Designing a minibinder against Chryseobacterium RhlE

The target is the ATP-dependent RNA helicase RhlE from Chryseobacterium, possibly a single domain of it.

Target sequence: MSFKNLNLINPIIRAATEAGCPMPTELQIRVIPQILNGKDVLCCIPRGTERLTSFTMPVLQALKKNNPDHNDTRVLVLTSTKETAMEIEENFKIYTKYLPLSQLSVYEGISNGTQLSSLRRRLDVLIATPEKLMQLDDQRHISLSKIEVLIVDDVEILLKNNRDILKRLIGKLPVKRQNVLFSAVISQEVSTFADKIFDDGMEIKKTIAYSAVS

Starting minibinder: RRERPVLPAELVAENIVFRVVQRARRSGRDPDRITVDEIVDEVRRELGGRRSLSGYIEDDDDDDDDDDERLERFIQRVRRAFRRLLRRRRR

This is the structural model for those sequences.
């Protein structure tokens, strides 16, 4: 099974090959089609490149396919730390190499001047830690009302440490959106959160993901 | 003063969705941009200052849940009804 058989476009496949990842993992074969089809997904995958690439590729393809307003930030990635936000941004940079799409991470400790300058430019994917994102929204430096895809990385950590801020941030998002959640563990807390977030028709759309095969 | 009749939860949820969508259209907004907070605000207007759905909206669930849990489930019902409405528009 190849990335082309998963219906990914050539600019993304070329970037994957150049990054040393020419073939999808068994997990990616299961998850990427679900995300491409706009389904809400809960994936249980340890943190690592396989997890990050599993949402990066299909999200970028969705953005490339139809974007009539090039100034909208349409994808939000929430994650738990500065270090994970930077790692996700780096992964997106690998896969946007041949695409006219941009990404930016924001987190505590980043200089306001640099951050604000970057936010004025076209931005397709915003990667954020919750407290910093709330700060930027409170200061009206960003608008969350145009987000079409929410990715929550490290769900279990965010629910433990940032539950109230996460709930408030979700309140600022459109009701109509795709939700993609990644967790290292499946707990009742994670499952309950997913059930609250996912579309009512979820007997069709909810997918529990798997450990990496290799 | 007479109490309002107890209403089916699905009927009330559909009425809330209709009002939110119509308000967005009248103001020139895209219904696809309606936020979760806007839905919660409309649910609270339906409550009319009450803190509980008990005795106001008929609910299929067991009564061992507290008022906050019932309210959250009703909000989820409204959000899901809203998503279903917008999905049909796009077909």
């Amino acid at each position: 099974m190849s990335f082309k058989n998963l219906n990914l476009i050539n600019p993304i496949i070329r970037a994957a090959t150049e990054a040393g990842c020419p073939m999808p993992t068994e997990l990616q074969i299961r998850v990427i089609p679900q995300i491409l089809n706009g389904k809400d997904v809960l994936c249980c995958i340890p943190r690592g490149t396989e997890r990050l690439t599993s949402f990066t590729m299909p999200v970028l393809q969705a953005l490339k396919k139809n974007n009539p307003d090039h100034n909208d930030t349409r994808v939000l990635v929430l994650t738990s730390t500065k270090e994970t936000a930077m790692e996700i941004e780096e992964n997106f940079k690998i896969y946007t190499k041949y695409l006219p799409l941009s990404q930016l991470s924001v987190y505590e400790g980043i200089s306001n001047g640099t951050q604000l300058s970057s936010l004025r430019r076209r931005l397709d994917v915003l990667i954020a830690t919750p407290e910093k994102l709330m700060q930027l929204d409170d200061q009206r430096h960003i608008s969350l009302s145009k987000i079409e895809v929410l990715i929550v990385d490290d769900v279990e950590i965010l629910l433990k440490n940032n539950r109230d801020i996460l709930k408030r941030l979700i309140g600022k998002l459109p009701v109509k959106r795709q939700n993609v959640l990644f967790s290292a563990v499946i707990s009742q807390e994670v499952s309950t959160f997913a059930d609250k977030i996912f579309d009512d028709g979820m007997e069709i759309k909810k997918t529990i993901a798997y450990s990496a095969v290799s | 003063r007479r109490e309002r009749p107890v209403l089916p939860a699905e009927l009330v949820a559909e009425n809330i969705v209709f009002r939110v969508v119509q308000r967005a259209r009248r103001s020139g907004r895209d219904p696809d941009r309606i936020t979760v907070d806007e839905i919660v605000d409309e649910v609270r207007r339906e409550l009319g200052g009450r803190r509980s759905l008990s005795g106001y909206i008929e609910d299929d669930d067991d009564d061992d849940d507290d008022d906050d849990e019932r309210l959250e489930r009703f909000i989820q019902r409204v959000r899901r009804a809203f998503r279903r409405l917008l999905r049909r528009r796009r077909r």

Every structure and outcome described here is a computer prediction, and none comes from a lab measurement.

The first variant carries R33Y, and its predicted affinity comes out far ahead of the starting design's. With arginine at this loop position, the binder has no reliable placement on the target. With tyrosine it has one, and Y33 rests against the target's K146. A likely reason is that an aromatic ring can lie along the hydrocarbon stem of a lysine, whereas arginine brings one positive charge toward another. This variant becomes the reference, the best design so far, on which further mutations are made.

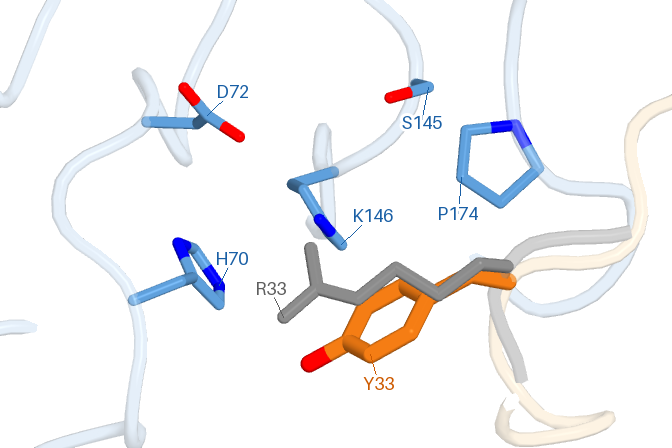
R33Y near target residues S145, K146 and P174, with the old side chain in gray, the new one in orange and the target's residues in blue. Throughout, dashed lines are the polar contacts of just the one model drawn; only those that persist from model to model count as bonds in the text.

With D32W, T35Y and R80Y together, the binder is predicted to hold the target far more loosely. In the reference, the binder's loop residue D32 forms a salt bridge with the target's K176, and T35 in the same loop sits against target K172 and L173. R80, in the binder's third helix, touches target D199. Once all three are large aromatics, the complex has no dependable pose. Crowding or the lost salt bridge could be responsible, but the mutations cannot be judged separately. None is kept.

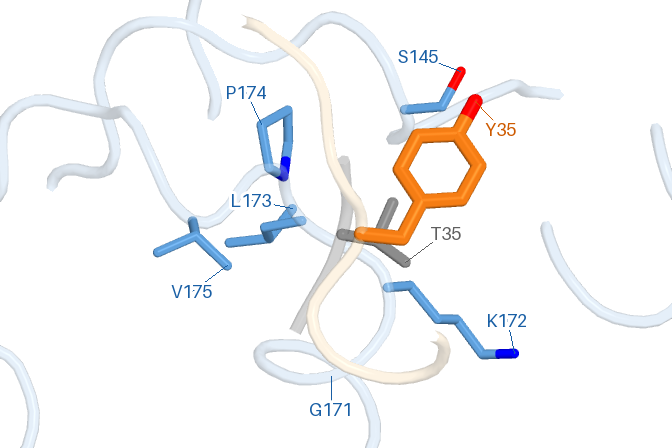
T35Y, with the variant overlaid on the earlier design's pose, near target residues K172, L173 and P174.

If R79K is introduced, the target is expected to find the binder a tighter partner. R79, in the third helix, lies against the target's V175, but its positive charge also sits near that of target R177. Lysine preserves the V175 contact and no longer makes that close approach. The gain plausibly comes from easing repulsion while retaining a flexible stem to cover the valine. R79K joins the reference.

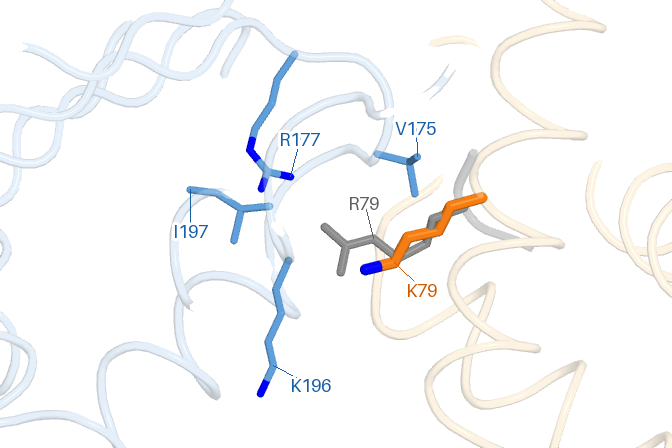
R79K beside target residues V175, R177, K196 and I197.

The computed affinity of the D32N, V36G and R90Y variant comes out about even with the reference. Binder N32 stays against the target's K176, with a hydrogen bond in place of the salt bridge. In the second helix, V36 touches target G171 and V175 and makes a backbone hydrogen bond to L173. Glycine gives up the packing but bonds through its backbone to both G171 and L173. In the third helix, Y90 only grazes target K176, removing the charge opposition R90 had there, and binder R87 gains contact with target G201. Gains and losses may cancel, and the reference stays as it is.

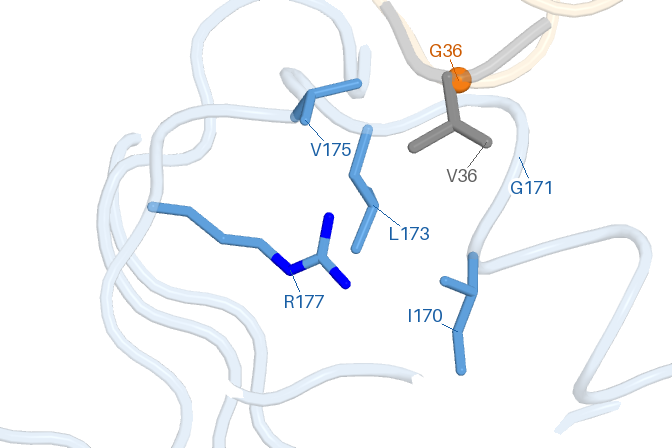
V36G among target residues I170, G171, L173 and V175.

With I34L, the binder is modelled as gripping the target more loosely. This loop residue meets the target's V175 through a hydrogen bond between backbones, which leucine preserves. The variant even adds contacts, with binder I39 against target V175 and binder R83 bonding to the backbone of target F198, so the contacts do not explain the decline. Isoleucine, which branches close to the backbone, may be better at holding the loop in shape. I34 stays.

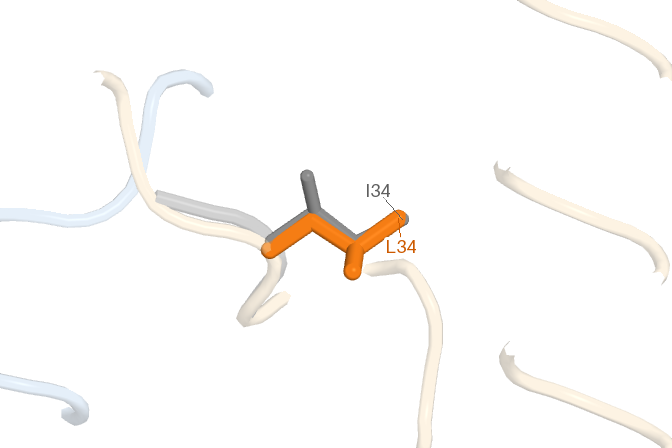
I34L, with no target residue near enough to be drawn.

Given Y33E, the binder is expected to be a much looser partner. Where tyrosine lies against the target's K146, glutamate touches both S145 and K146 and forms a salt bridge with the lysine. Complementary charge is evidently not enough. A salt bridge near the surface competes with water, and it probably cannot repay the loss of the broad ring. The mutation is dropped.

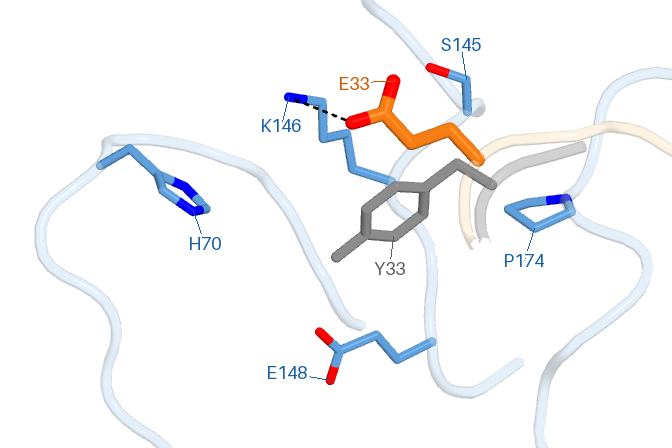
Y33E near target residues S145, K146 and E148.

The predicted affinity of the Y33A variant comes out far behind the reference. Alanine cuts the side chain back to a methyl group, and the packing against the target's K146 dwindles to faint contact with S145, K146 and P174. A new hydrogen bond from binder R83 to the backbone of target V175 does not rescue it. This suggests that tyrosine contributes something of its own, beyond removing the original arginine's charge. Y33 is retained.

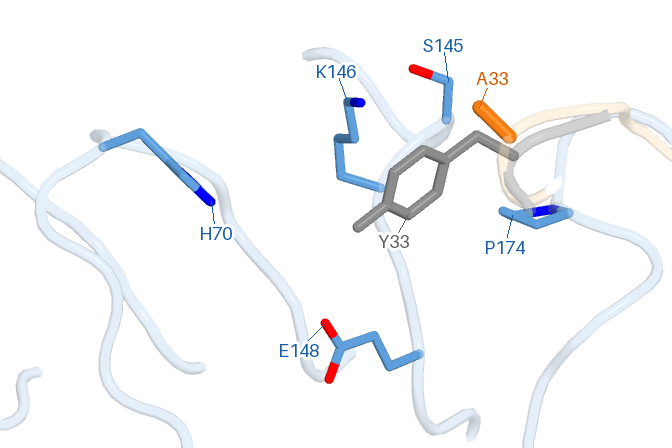
Y33A near target residues S145, K146 and P174.

With T35M, binding is predicted to be looser. Threonine and methionine at this binder loop position both sit against the target's K172 and L173, so the contacts offer no clear cause. Methionine is longer and more flexible, and it may cost more to hold still without reaching any new partner. The reference keeps T35.

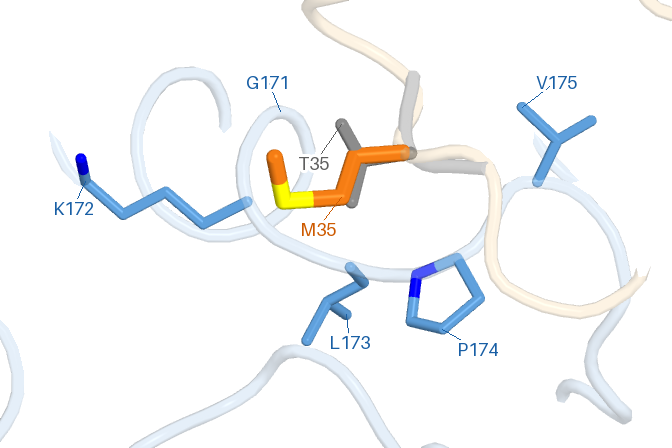
T35M beside target residues K172, L173 and P174.

If F82T is built in, the target is expected to find the binder a far looser partner. F82 projects from the third helix onto the target's V175, and with threonine there the binder has no trustworthy docked position. The small polar side chain probably cannot cover the valine as a ring does. Threonine is also a poor helix former, which could add to the cost. The mutation is discarded.

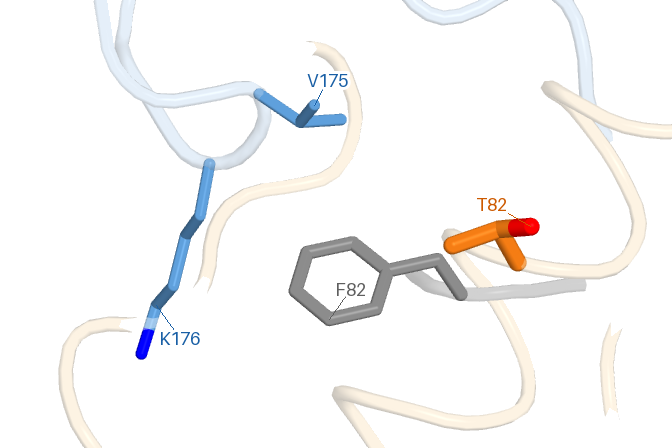
F82T, with the variant superimposed on the earlier design's pose, near target residues V175 and K176.

The modelled affinity of the Y33K variant falls far behind the reference. The ring's contact with the target's K146 is gone, and the binder's placement becomes uncertain, as it is with arginine here. Both positive side chains may be repelled by K146. Since glutamate and alanine also do poorly, however, the missing ring is the explanation that covers every substitution. Y33 stays.

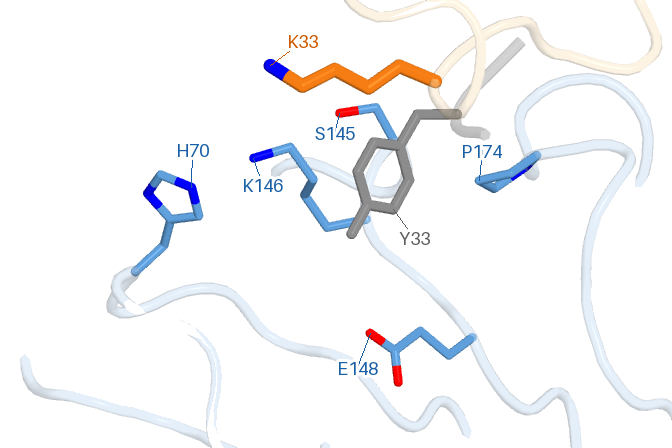
Y33K near target residues H70, S145, K146 and E148.

With I34Y, R80N and R83N combined, the binder is predicted to bind far more loosely. In the reference, binder I34 makes its backbone bond to the target's V175, while R80 and R83 in the third helix lie against target D200 and D199, respectively, and form salt bridges with them. The variant has no reliable pose. Asparagine is short and neutral and cannot reproduce those bridges, and tyrosine may disturb the loop, but the blame cannot be assigned to any one mutation. All three are dropped.

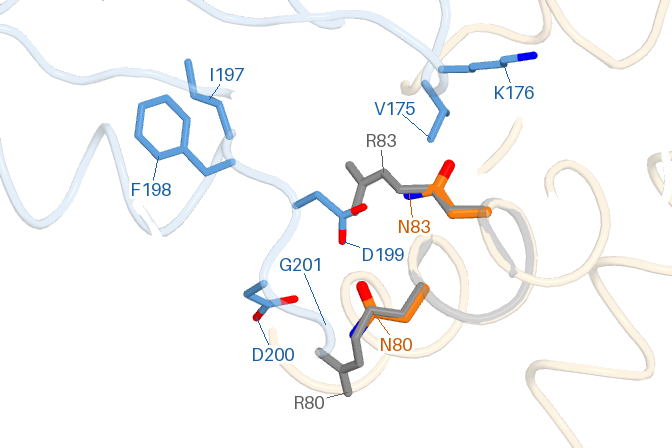
R83N and R80N, with the variant overlaid on the earlier design's pose, near target residues F198, D199 and D200.

The combination of D32N, D37E and K79Y is expected to make a much looser partner. Binder N32 has only a hydrogen bond to the target's K176, where aspartate has packing and a salt bridge. In the second helix, E37 keeps the packing and backbone bond that D37 has with target G171, and adds packing and a salt bridge with target K172. Y79, like lysine, touches target V175. These modest changes do not account for so large a loss. D32N also appears in an earlier variant that comes out even, which casts some suspicion on the other two without isolating either. The reference is unchanged.

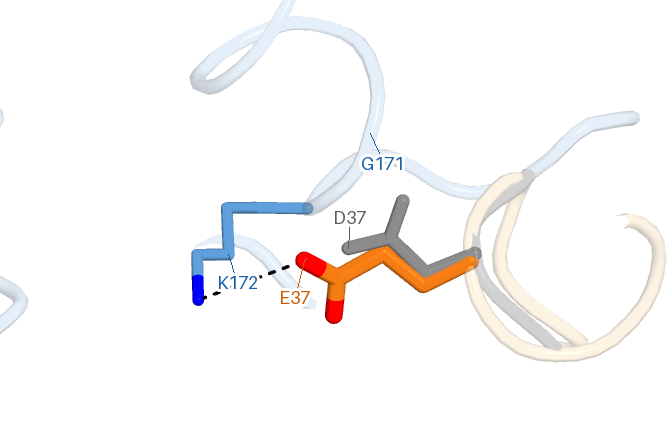
D37E beside target residues G171 and K172.

The computed affinity of the Y33A, I39V and R87Y variant comes out far behind. Binder A33 again only brushes the target's S145 and K146. In the second helix, V39 is as marginal a neighbor of target V175 as isoleucine is. In the third, Y87 exchanges the arginine's salt bridge with target D199 for a glancing contact with K176. Y33A alone causes a large drop, so this result says little about the other two mutations. None is carried forward.

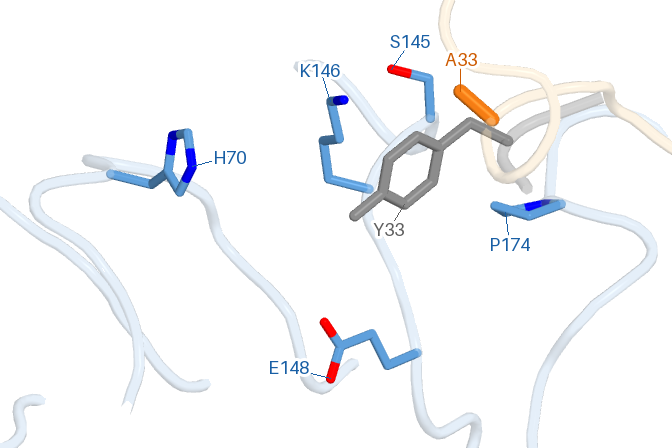
Y33A near target residues S145, K146 and P174.

With R80I, the binder is predicted to bind about as well as the reference. R80 lies against the target's D200 and forms a salt bridge with it, whereas isoleucine touches D199 instead. Binder R83 gains a hydrogen bond to the backbone of target V175 but also comes near the positive charge of target R177. The D200 bridge therefore looks dispensable, at least when the neighboring contacts can adjust. With no clear gain, R80 stays.

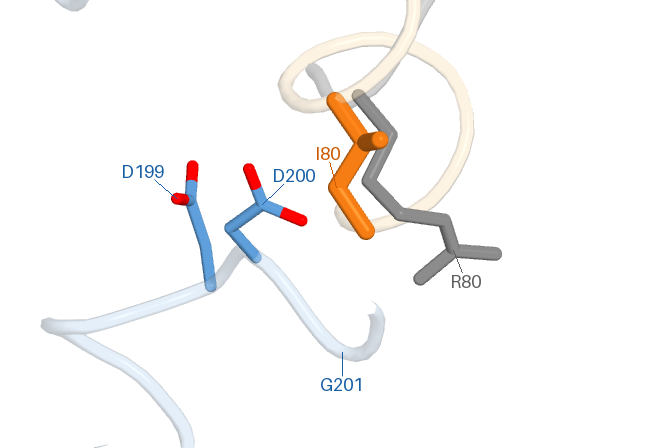
R80I near target residues D199, D200 and G201.

If L11A, D65L and F82Y are introduced together, the target is expected to find the binder a tighter partner. Binder positions 11, in the first helix, and 65, in a loop, have no consistent contact with the target before or after. Y82 covers the target's V175 as phenylalanine does, while the salt bridge between binder D32 and target K176 disappears. The contacts do not explain the gain. Tyrosine keeps the ring and adds a hydroxyl that may suit a partly exposed site, but the other mutations could act through the binder's fold, so none can take the credit alone. All three enter the reference.

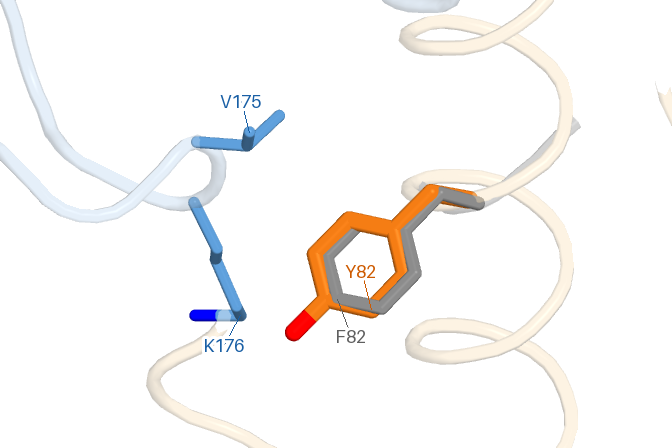
F82Y beside target residues V175 and K176.

The predicted affinity of the K79Q variant comes out roughly even with this reference. Glutamine lies against the target's V175 just as lysine does. Elsewhere, binder E72 gains a salt bridge with target K196, Q76 loses its hydrogen bond to the K196 backbone, and R83 loses contact with target V175. Position 79 does not seem to need a positive charge, which fits the idea that lysine helps by avoiding arginine's approach to target R177. K79 is retained.

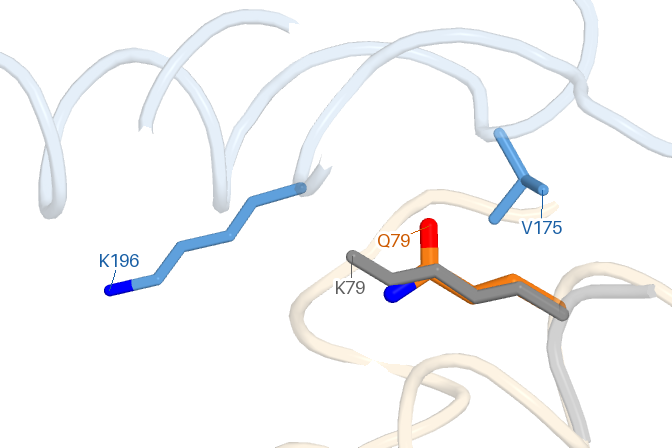
K79Q near target residues V175 and K196.

With S27A, binding is modelled as essentially unchanged. The residue lies in the binder's first helix, and neither serine nor alanine makes a lasting contact with the target. Removing a hydroxyl there apparently matters little to the interface, and the mutation is not adopted.

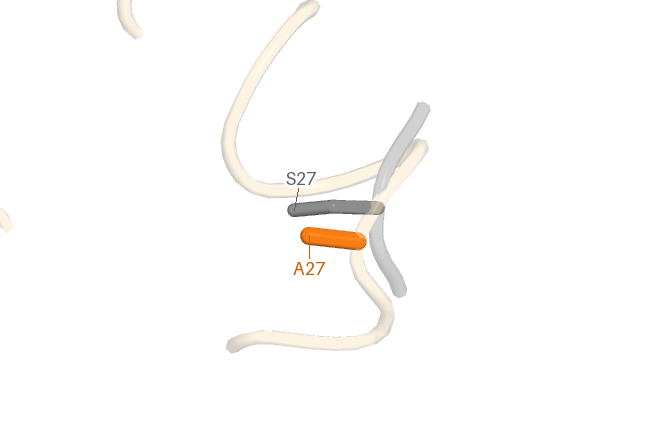
S27A, with no target residue close enough to be shown.

The best design overall carries L11A, R33Y, D65L, R79K and F82Y. It is predicted to bind far better than the starting design, and its interface is modelled with confidence.

Final minibinder: RRERPVLPAEAVAENIVFRVVQRARRSGRDPDYITVDEIVDEVRRELGGRRSLSGYIEDDDDDDLDDDERLERFIQRVKRAYRRLLRRRRR

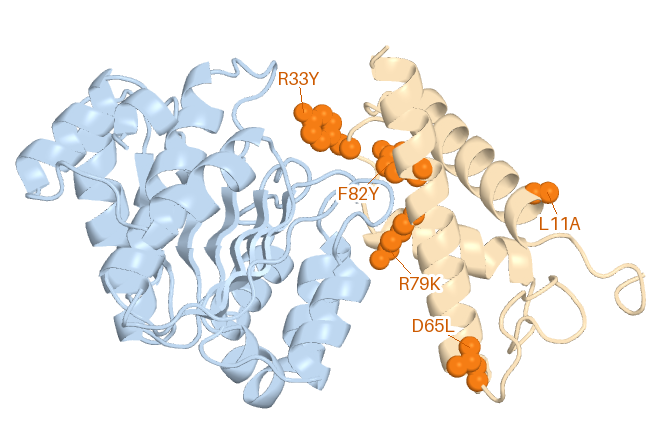
The whole final complex, with the target in pale blue, the binder in pale orange and the side chains that differ from the start as orange spheres.

The predictions favor a binder that follows the target's backbone from G171 to V175 and surrounds V175 with side chains. Binder I34 makes a backbone hydrogen bond to target V175, V36 to G171 and L173, and D37 to G171, while T35 rests against target K172 and L173. The compact, branched I34 and T35 are preferred to leucine and methionine, respectively. Tyrosine at binder position 33, against target K146, is the clearest requirement, and small or charged replacements of either sign are to be avoided.

Around target V175, the predictions favor an aromatic ring at binder position 82, where threonine does very poorly, and lysine or glutamine at 79, where arginine comes close to target R177. Binder V36 and R83 also touch the valine, L86 lies against target K176, and Q76 bonds to the backbone of target K196. Arginines at binder positions 83 and 87 pair with target D199, though neither is tested alone, while R80's pairing with target D200 can be given up. An added salt bridge is no assurance of tighter predicted binding on this target, and it should not come at the cost of the ring at position 33.